One phenylalanine gives this site its character: it is the site's only aromatic residue and the only one that sits in a helix. Around it lie leucines and isoleucines from neighbouring loops and a short strand, and beyond them a rim of serines, lysine, arginine and glutamate. The target is a leucine-rich repeat domain-containing protein from Sphingobacterium, possibly one domain of a longer chain. The binder is a nanobody, a single antibody domain that meets its target through three loops, CDR1 to CDR3.

Target sequence: MENSRLTTLPETFGKLKSLKEINARASSITDFPSSFGQLDGLLKLDFNYSKLKKFPVEICALKAVNNVILNGTNLGRLPDEIYTMRSGVIFTLYQCLNMDYDQLKEITAKRDGLVFYY

Starting nanobody sequence: QVQLVESGGGLAKPGGSLRLSCVATGTLDYILLFGWYRQAPGKDRELVAEISDGRRTNYADSVKGRFTISRDDAKNAVYLQMSDLKSEDTAVYYCNIKDRIRLGDIYLIGGYWGQGTRVTVSS

In silico complex, binder last:
């Protein structure tokens, strides 16, 4: 049904403290509420082949995330907040045609604990 | 909100049996996985047993052949039948669930823990 396709998440989404995983493969979600970073138990994000064009800065505030799947998205340069992200995060960025790959190398050279597959 | 209430813990002698129960209540959509975990003093929490919605089970090596996990979806309950108890089974036992929640064209996995029930095995 057309009205079941989400383009945004509710403004209070970050209050859902029990969430461990989000499966939004092929979704049309392009914007994240500012509360998203409050998901303190969130371990896995799957936005594989979604319509994301900008890396959501709110992801950088997640305290427990281990795996961020963004293959086939139209992301460009990552925000400077990436340097504040917790250690132990694996990013999957295969087939991201607009990605700034030189930036990914720079991030890896300047800090430990972020792994980018591309 | 979701609440998990464990029961059935207590004191047992070596070779004895206990049956743990856990009932999930609240706003649940579809429980993918029930699990029993345990934590002995000074040790990390470890998986004991889990059972999927398809009834596939997984057991820690230390309990295989002695413990049996089962689920009752009509009651949103999980059980752990513990037989041939040993002193190393002494721990606080925790119930855990993974609940799948649909939101439009995406889905979310929620994780919930109980408060625990103590099992003590001593002569």
């Amino acid at each position: 049904m057309e009205n079941s396709r989400l383009t945004t998440l509710p403004e209070t989404f970050g209050k859902l403290k029990s969430l461990k995983e989000i499966n939004a493969r092929a979704s049309s979600i392009t914007d994240f509420p500012s509360s998203f970073g409050q998901l303190d138990g969130l371990l896995k994000l799957d936005f594989n082949y979604s319509k994301l064009k900008k890396f959501p800065v709110e992801i950088c505030a997640l305290k427990a995330v281990n795996n961020v799947i963004l293959n086939g998205t139209n992301l460009g340069r990552l925000p400077d907040e990436i340097y504040t992200m917790r250690s132990g995060v694996i990013f999957t960025l295969y087939q991201c045609l607009n990605m700034d790959y030189d930036q990914l190398k720079e991030i890896t050279a300047k800090r430990d604990g972020l792994v980018f597959y591309y | 909100q979701v609440q998990l209430v464990e029961s059935g813990g207590g004191l047992a002698k070596p070779g004895g049996s206990l049956r743990l129960s856990c009932v999930a209540t609240g706003t649940l959509d579809y429980i993918l996985l029930f699990g029993w975990y345990r934590q002995a003093p000074g040790k990390d929490r470890e998986l004991v047993a889990e059972i999927s919605d398809g009834r596939r089970t997984n057991y820690a090596d230390s309990v295989k052949g002695r413990f049996t996990i089962s689920r009752d979806d009509a009651k949103n309950a999980v059980y752990l039948q513990m037989s041939d108890l040993k002193s190393e089974d002494t721990a606080v036992y925790y119930c855990n669930i993974k609940d799948r929640i649909r939101l439009g064209d995406i889905y979310l996995i929620g994780g919930y823990w109980g408060q625990g029930t103590r099992v003590t095995v001593s002569s």

Residues are numbered sequentially along each chain as shown, not by an antibody scheme. Nothing here was measured: the structures are computed, and the effect of each sequence change was judged from how a structure prediction model rated the interface.

The phenylalanine is the target's F13. In the starting model, the binder's CDR3 did all the main contact work. L108 sat against F13, L19 and I22, while I106 covered L6, A24 and I29. The backbone of Y107 and I109 hydrogen-bonded to the target strand at K20, E21 and N23. D105 held the S4 to L6 loop, and G111 and Y112 met S18. Each trial below changed the running best, meaning the best design so far.

### Trial 1: I106->D and I109->F

Both edits fell in the middle of CDR3. I106 lay against the target's L6, A24 and I29. I109 bonded through its backbone to K20 and E21, and its side chain rested on E21.

The pair was a far poorer predicted binder, and the starting design remained the running best. The model no longer placed the loop reliably, so no new contacts can be read. A likely reason is that aspartate brought a negative charge into a greasy pocket, though the pair does not separate the two edits.

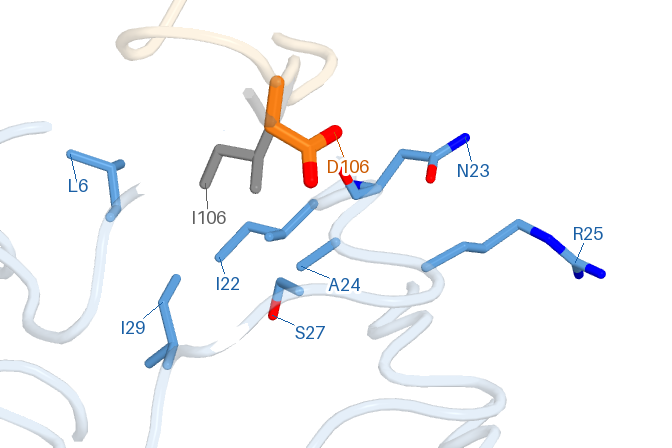
Close-up of I106->D, laid onto the earlier design's pose, with the old side chain in gray, the new one in orange and target residues including L6, A24 and I29 in blue. In every panel, a dashed line is a polar contact in that particular model; some don't hold up in repeat predictions, and the text doesn't count them.

### Trial 2: L108->I and Y112->E

L108 was the binder's contact with F13, and it also touched L19 and I22. Y112, near the end of CDR3, packed against S18 and hydrogen-bonded to it.

The modelled interaction became far weaker, and the running best stood. Again the prediction gave no dependable placement for either new residue. Isoleucine is as greasy as leucine but branches differently, so it may have fitted the F13 pocket less well. Glutamate also removed an aromatic ring at 112, and either edit could have done the damage.

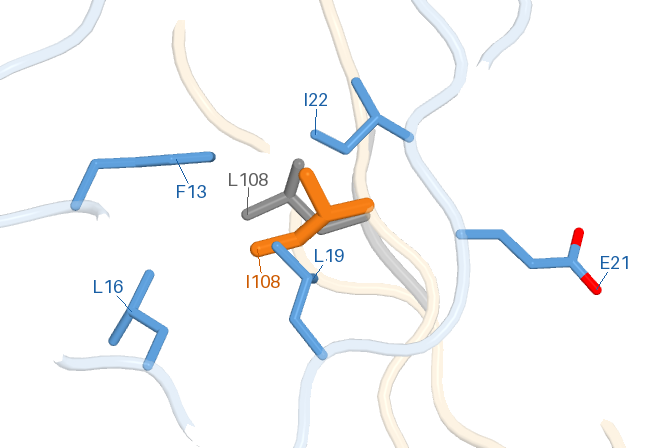
Close-up of L108->I beside the target's F13, L19 and I22.

### Trial 3: L103->I and G104->T

These neighbours sat at the start of the contacting stretch of CDR3. L103 packed on the target's L6, and G104 only grazed S4 and L6.

The result was a predicted loss, plain but not among the largest, and the edits were dropped. I103 made only slight contact with L6, and T104 touched no more than the glycine had. Next door, D105 lost its backbone hydrogen bond and its packing with S4. Threonine is bulkier and less flexible than glycine, which may have shifted the loop, but the two edits were not tested apart.

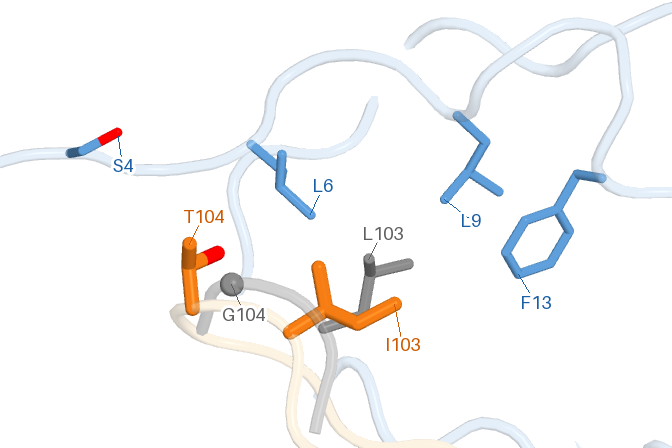
Close-up of G104->T and L103->I near the target's S4, L6, L9 and F13.

### Trial 4: G111->E

G111 sat near the end of CDR3, its backbone hydrogen-bonded to the target's S18. With no side chain, it offered nothing to the lysine nearby.

This single edit made a better predicted binder and became the running best. E111 kept the backbone bond to S18, packed on K20 and formed a salt bridge with it. The likely reason is charge: a negative side chain now faced a positive one.

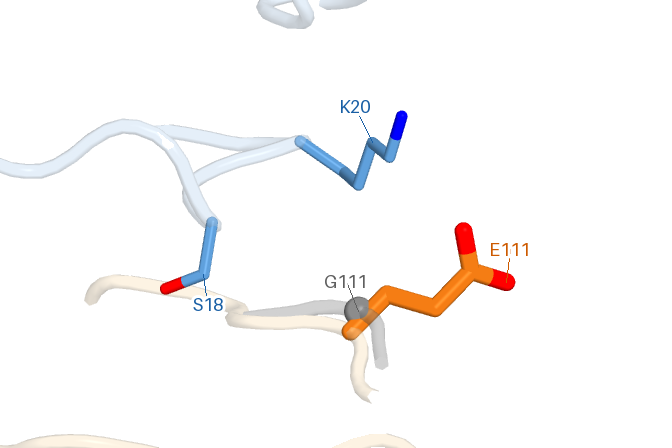
Close-up of G111->E facing the target's S18 and K20.

### Trial 5: R102->Y, L108->R and Y112->L

R102, early in CDR3, only brushed the target's N3. L108 still filled the space by F13, L19 and I22, and Y112 still packed on and hydrogen-bonded to S18.

The triple edit was a far poorer predicted binder, and the running best did not change. None of the three new residues had a trustworthy position. The plainest suspect is arginine at 108, a long charged side chain where the target offers greasy surface, but this trial cannot assign the loss to it.

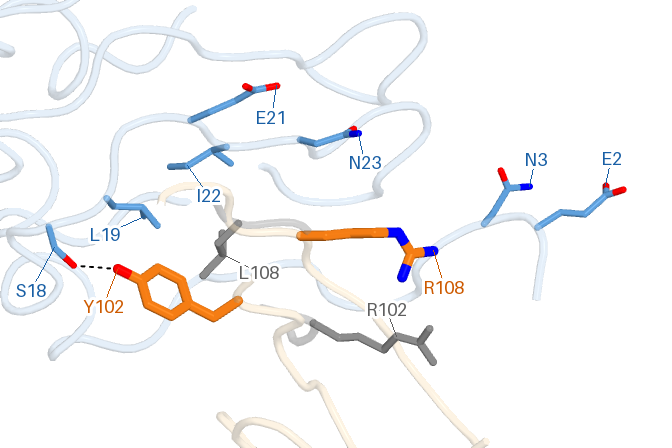
Close-up of L108->R and R102->Y, with the target's N3, L19 and I22 among the residues drawn.

### Trial 6: D105->I

D105 gripped the target's S4 to R5 stretch. Its backbone bonded to S4, while its side chain made a salt bridge with R5 and a hydrogen bond to the backbone of L6.

On its own, this edit caused a large predicted loss, so D105 stayed. I105 turned up against S27 instead, and the neighbouring I106 also moved onto S27, giving up L6. Isoleucine can neither pair with arginine's charge nor accept a hydrogen bond, which probably explains why the anchor was lost.

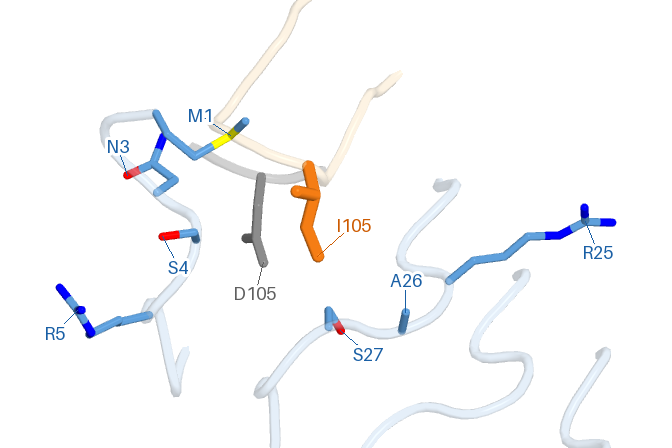
Close-up of D105->I, with the target's S4, R5 and S27 among the residues drawn.

### Trial 7: I101->V, L103->Y and I109->F

I101 barely reached the target's L19. L103 packed on L6, and I109 paired with K20 and E21 through its backbone while its side chain lay on E21.

Together the edits gave a predicted gain and became the running best. V101 had no steady contact. Y103 covered L6, L9 and P10, and F109 kept every contact of the isoleucine, although E111 lost its salt bridge with K20. The broader ring at 103 is a reasonable source of the gain, but the three edits were never separated. I109->F had also been part of the failed pair in trial 1, which makes I106->D the likelier culprit there.

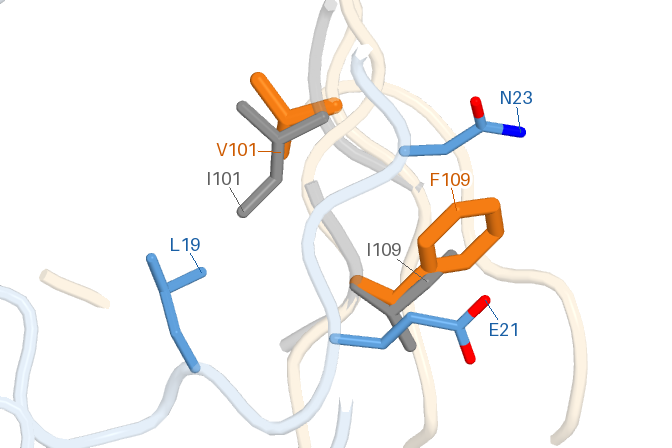
Close-up of I109->F and I101->V near the target's L19, E21 and N23.

### Trial 8: F109->W and Y112->K

F109 lay on the target's E21, with its backbone bonded to K20 and E21. Y112 packed on S18 and hydrogen-bonded to it.

The modelled interaction fell sharply, and the running best was kept. Yet W109 and K112 reproduced the contacts of the residues they replaced. The only listed loss was a hydrogen bond between the binder's R102 and the target's N3, which seems too small to account for the drop. The contacts leave this result largely unexplained.

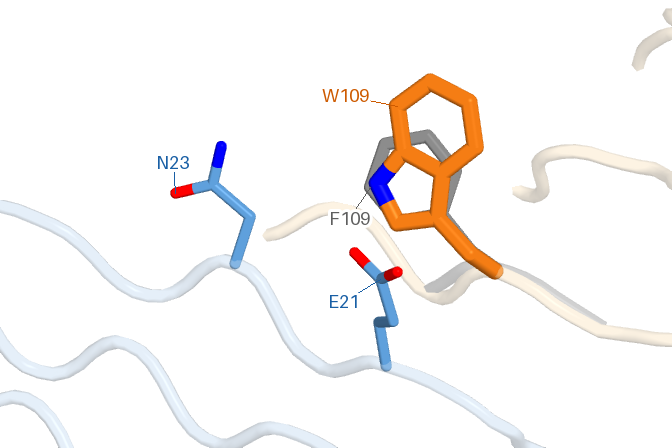
Close-up of F109->W by the target's E21 and N23.

### Trial 9: I106->L, F109->L and Y112->D

I106 rested on the target's L6, A24 and I29. F109 held its place beside K20 and E21, and Y112 covered S18 and hydrogen-bonded to it.

This trio was a poorer predicted binder and was not carried forward. L106 and L109 matched the contacts of the old residues, and Y103 even gained F13. But D112 scarcely met S18, and R102 lost its hydrogen bond to N3. The small charged aspartate could not cover S18 as the tyrosine ring had, which may be part of the reason.

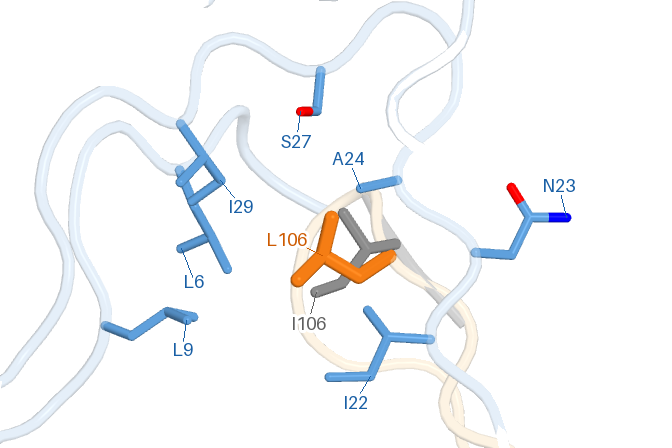
Close-up of I106->L among the target's L6, A24 and I29 and their neighbours.

### Trial 10: Y103->H, F109->I and G110->S

Y103 spread over the target's L6, L9 and P10. F109 sat against E21 within the backbone pairing, and G110 only skimmed S18, L19 and K20.

The combination brought a predicted loss, and the running best remained. H103 kept L6 and P10 but not L9, I109 held all the contacts of F109, and S110 now packed on S18. Histidine is smaller and more polar than tyrosine, so it may suit this greasy patch less. That is an inference from three edits made at once.

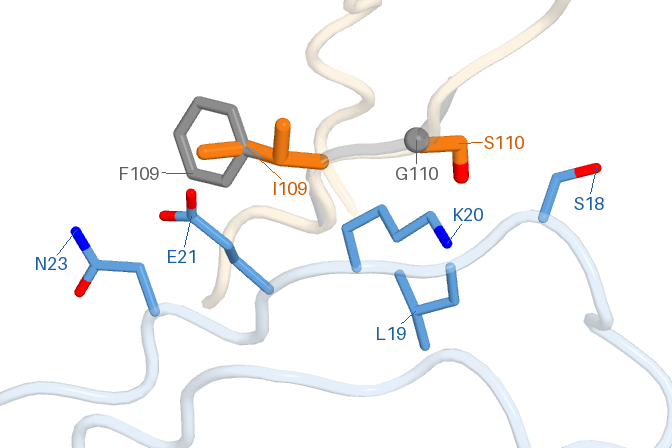
Close-up of F109->I and G110->S beside the target's S18, L19, K20 and E21.

### Trial 11: F109->Y

F109 was tested alone here. Its backbone bonded to the target's K20 and E21, and its ring lay along E21.

The predicted binding was essentially unchanged, so phenylalanine was retained. Y109 made the same contacts. The two side chains differ by one hydroxyl group, and the model appears indifferent to it, perhaps because the ring does most of what matters at this position.

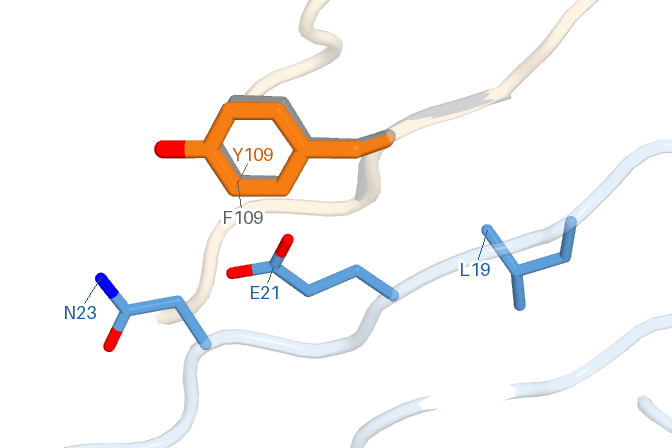
Close-up of F109->Y near the target's L19, E21 and N23.

### Trial 12: Y30->L

This edit left CDR3 for CDR1. Y30 had no lasting contact with the target.

The variant was a better predicted binder and took over as the running best. L30 did not touch the target either, so the interface contacts do not explain the gain. Any benefit would have to be indirect, perhaps through the nanobody's own folding or loop arrangement, and nothing in the contacts tests that idea.

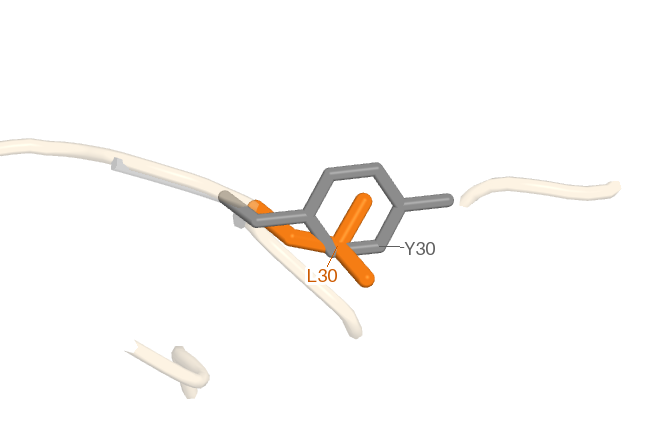
Close-up of Y30->L, where no target residue is close enough to be drawn.

### Trial 13: I106->Y and Y112->N

I106 still sat over the target's L6, A24 and I29. Y112 packed on S18, though its hydrogen bond there was no longer listed.

The pair was a far poorer predicted binder, and the running best was unchanged. Y106 actually touched more of the target, adding L9 and S27, while N112 barely met S18. Asparagine is much smaller than tyrosine and may simply have left S18 uncovered. Whether the change at 106 also did harm cannot be told from the pair.

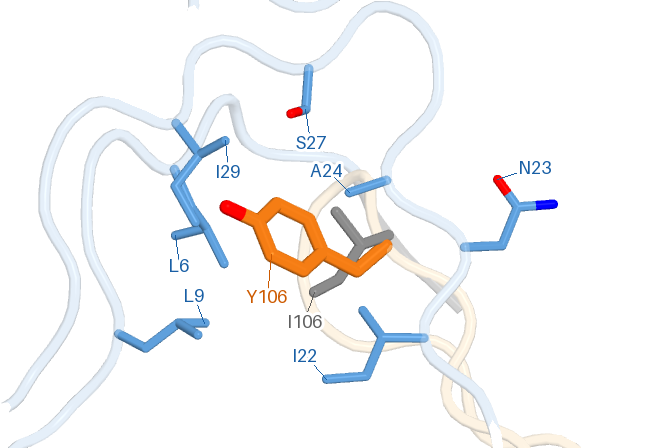
Close-up of I106->Y among the target's L6, L9, A24, S27 and I29.

### Trial 14: R102->Y, Y107->D and G110->I

R102 lightly touched the target's M1 and N3. Y107 hydrogen-bonded to N23 through its backbone, and G110 skimmed S18, L19 and K20.

The modelled interaction weakened greatly, and none of the edits was kept. Y102 had no steady contact, D107 preserved the backbone bonding, and I110 packed on S18 and L19. Meanwhile Y112 lost its packing on S18. With gains and losses mixed across three edits, the contacts single out no cause.

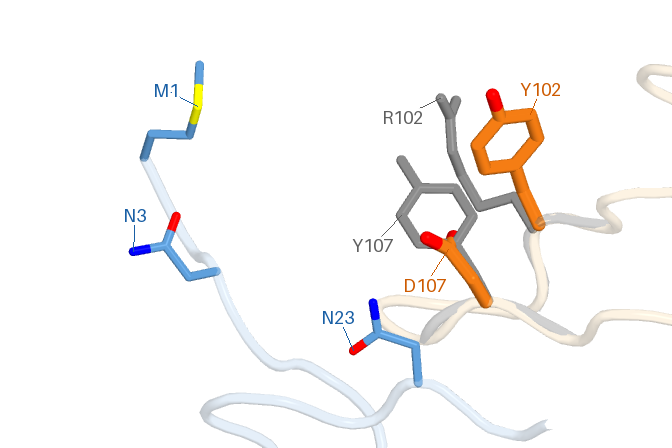
Close-up of Y107->D and R102->Y near the target's M1, N3 and N23.

### Trial 15: I106->Y

The same change at 106 was now tried without a partner. I106 filled the space beside the target's L6, A24 and I29.

Alone, it still produced a large predicted loss, so isoleucine stayed in the running best. Y106 gained packing on L9 and S27, and its side chain hydrogen-bonded to the backbone of L6. However, the neighbouring L108 lost L19. Tyrosine is probably too large here, adding contacts of its own while disturbing the residue beside it.

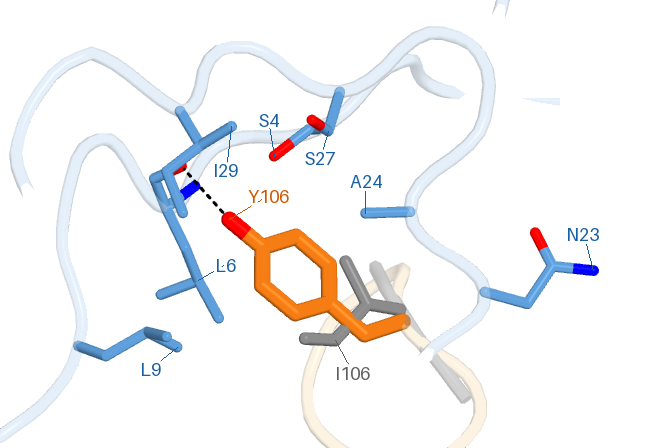
Close-up of I106->Y, with the target's L6, L9, A24, S27 and I29 among the residues drawn.

### Trial 16: L108->Y and F109->M

L108 met the target's F13, L19 and I22. F109 sat beside it, bonded through its backbone to K20 and E21 and resting on E21.

The double edit was a far poorer predicted binder, and the running best held. The model settled on no reliable arrangement for Y108 or M109. Tyrosine is larger and more polar than leucine and may not fit the pocket around F13, but methionine at 109 was not tested separately.

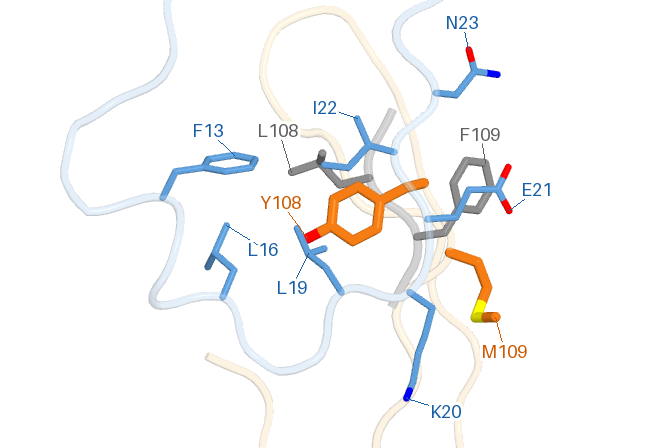
Close-up of F109->M and L108->Y, laid onto the earlier design's pose, with the target's F13, L19, E21 and I22 among the residues drawn.

### Trial 17: F34->M and G110->L

F34 belonged to CDR1 and had no steady contact with the target. G110, in CDR3, passed close to S18, L19 and K20 without really engaging them.

The pair made a better predicted binder and became the running best. M34 still did not touch the target, while L110 packed on S18 and L19. Leucine offers greasy surface to L19 where glycine had none, so it may have helped. The share owed to F34->M is unknown.

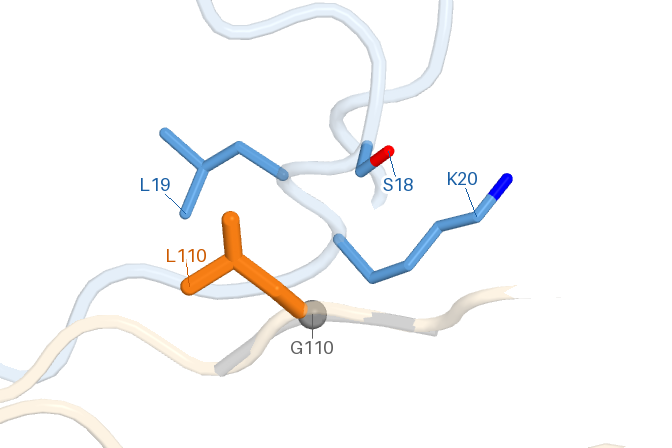
Close-up of G110->L against the target's S18, L19 and K20.

### Trial 18: G104->D, Y107->H and Y112->F

G104 lightly touched the target's N3, S4 and L6. Y107 bonded to N23 through its backbone, and Y112 packed on S18.

The triple edit was a poorer predicted binder, and the running best stood. H107 and F112 preserved the contacts listed for the old residues. D104 packed on L6 and hydrogen-bonded to its backbone, but D105 lost its backbone bond to S4 and its packing on S4 and R5. The new acid probably disturbed the one already working next to it.

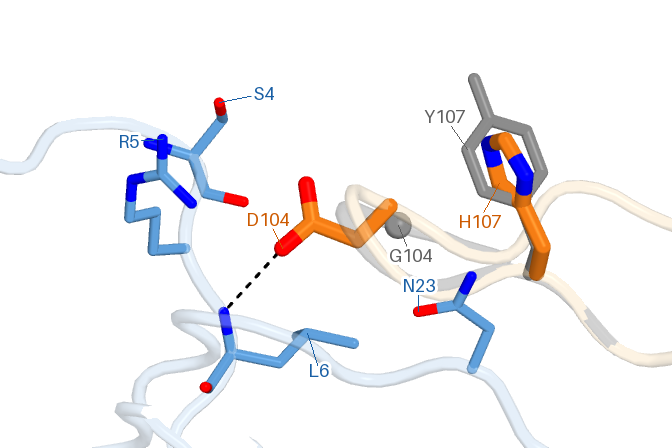
Close-up of G104->D and Y107->H near the target's S4, R5, L6 and N23.

### The final design

The overall best was the design from trial 17. It carries Y30->L, F34->M, I101->V, L103->Y, I109->F, G110->L and G111->E, and it is a far better predicted binder than the start. The model is confident in this interface, but whether the protein really binds is unknown.

Final nanobody sequence: QVQLVESGGGLAKPGGSLRLSCVATGTLDLILLMGWYRQAPGKDRELVAEISDGRRTNYADSVKGRFTISRDDAKNAVYLQMSDLKSEDTAVYYCNIKDRVRYGDIYLFLEYWGQGTRVTVSS

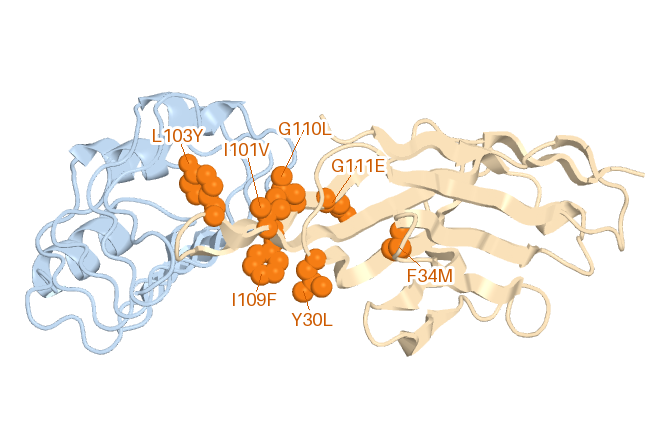
The whole final complex, with the target in pale blue, the binder in pale orange and the side chains that differ from the start as orange spheres.

### What this target wants from a binder

The predictions favor a CDR3 that runs along the target strand from K20 to N23, holding it by backbone hydrogen bonds, with greasy side chains on the leucine and isoleucine surface and an acid at the S4 to L6 loop.

Two positions have the clearest evidence, because single edits tested them. Position 105 favors aspartate, which engages S4, R5 and L6; isoleucine there cost a great deal. Position 106 favors isoleucine against L6, A24 and I29. Tyrosine was much worse despite touching more, a reminder that more contacts need not mean stronger predicted binding. Aspartate and leucine at 106 also appeared only in losing combinations.

Position 108 appears to need leucine for F13, L19 and I22. Isoleucine, arginine and tyrosine all came with large losses, though always beside other edits. Position 109 accepts phenylalanine or tyrosine about equally, while its backbone pairs with K20 and E21. Tryptophan, leucine and methionine there were seen only in losing combinations.

At the edges, glutamate at 111 is favored near K20, even though the salt bridge it first formed did not persist. Tyrosine at 103, over L6 and P10, and leucine at 110, over S18 and L19, both arrived in winning groups, so their individual value is likely but unproven. Tyrosine at 112 is the safest choice for covering S18, since every replacement fell in a losing combination. Glycine at 104 is best left alone on the same kind of evidence.

The main things to avoid are charge in the greasy pockets, extra bulk at 106, and changes that disturb D105. Edits away from the interface still deserve a test: Y30->L was a predicted gain without touching the target at all.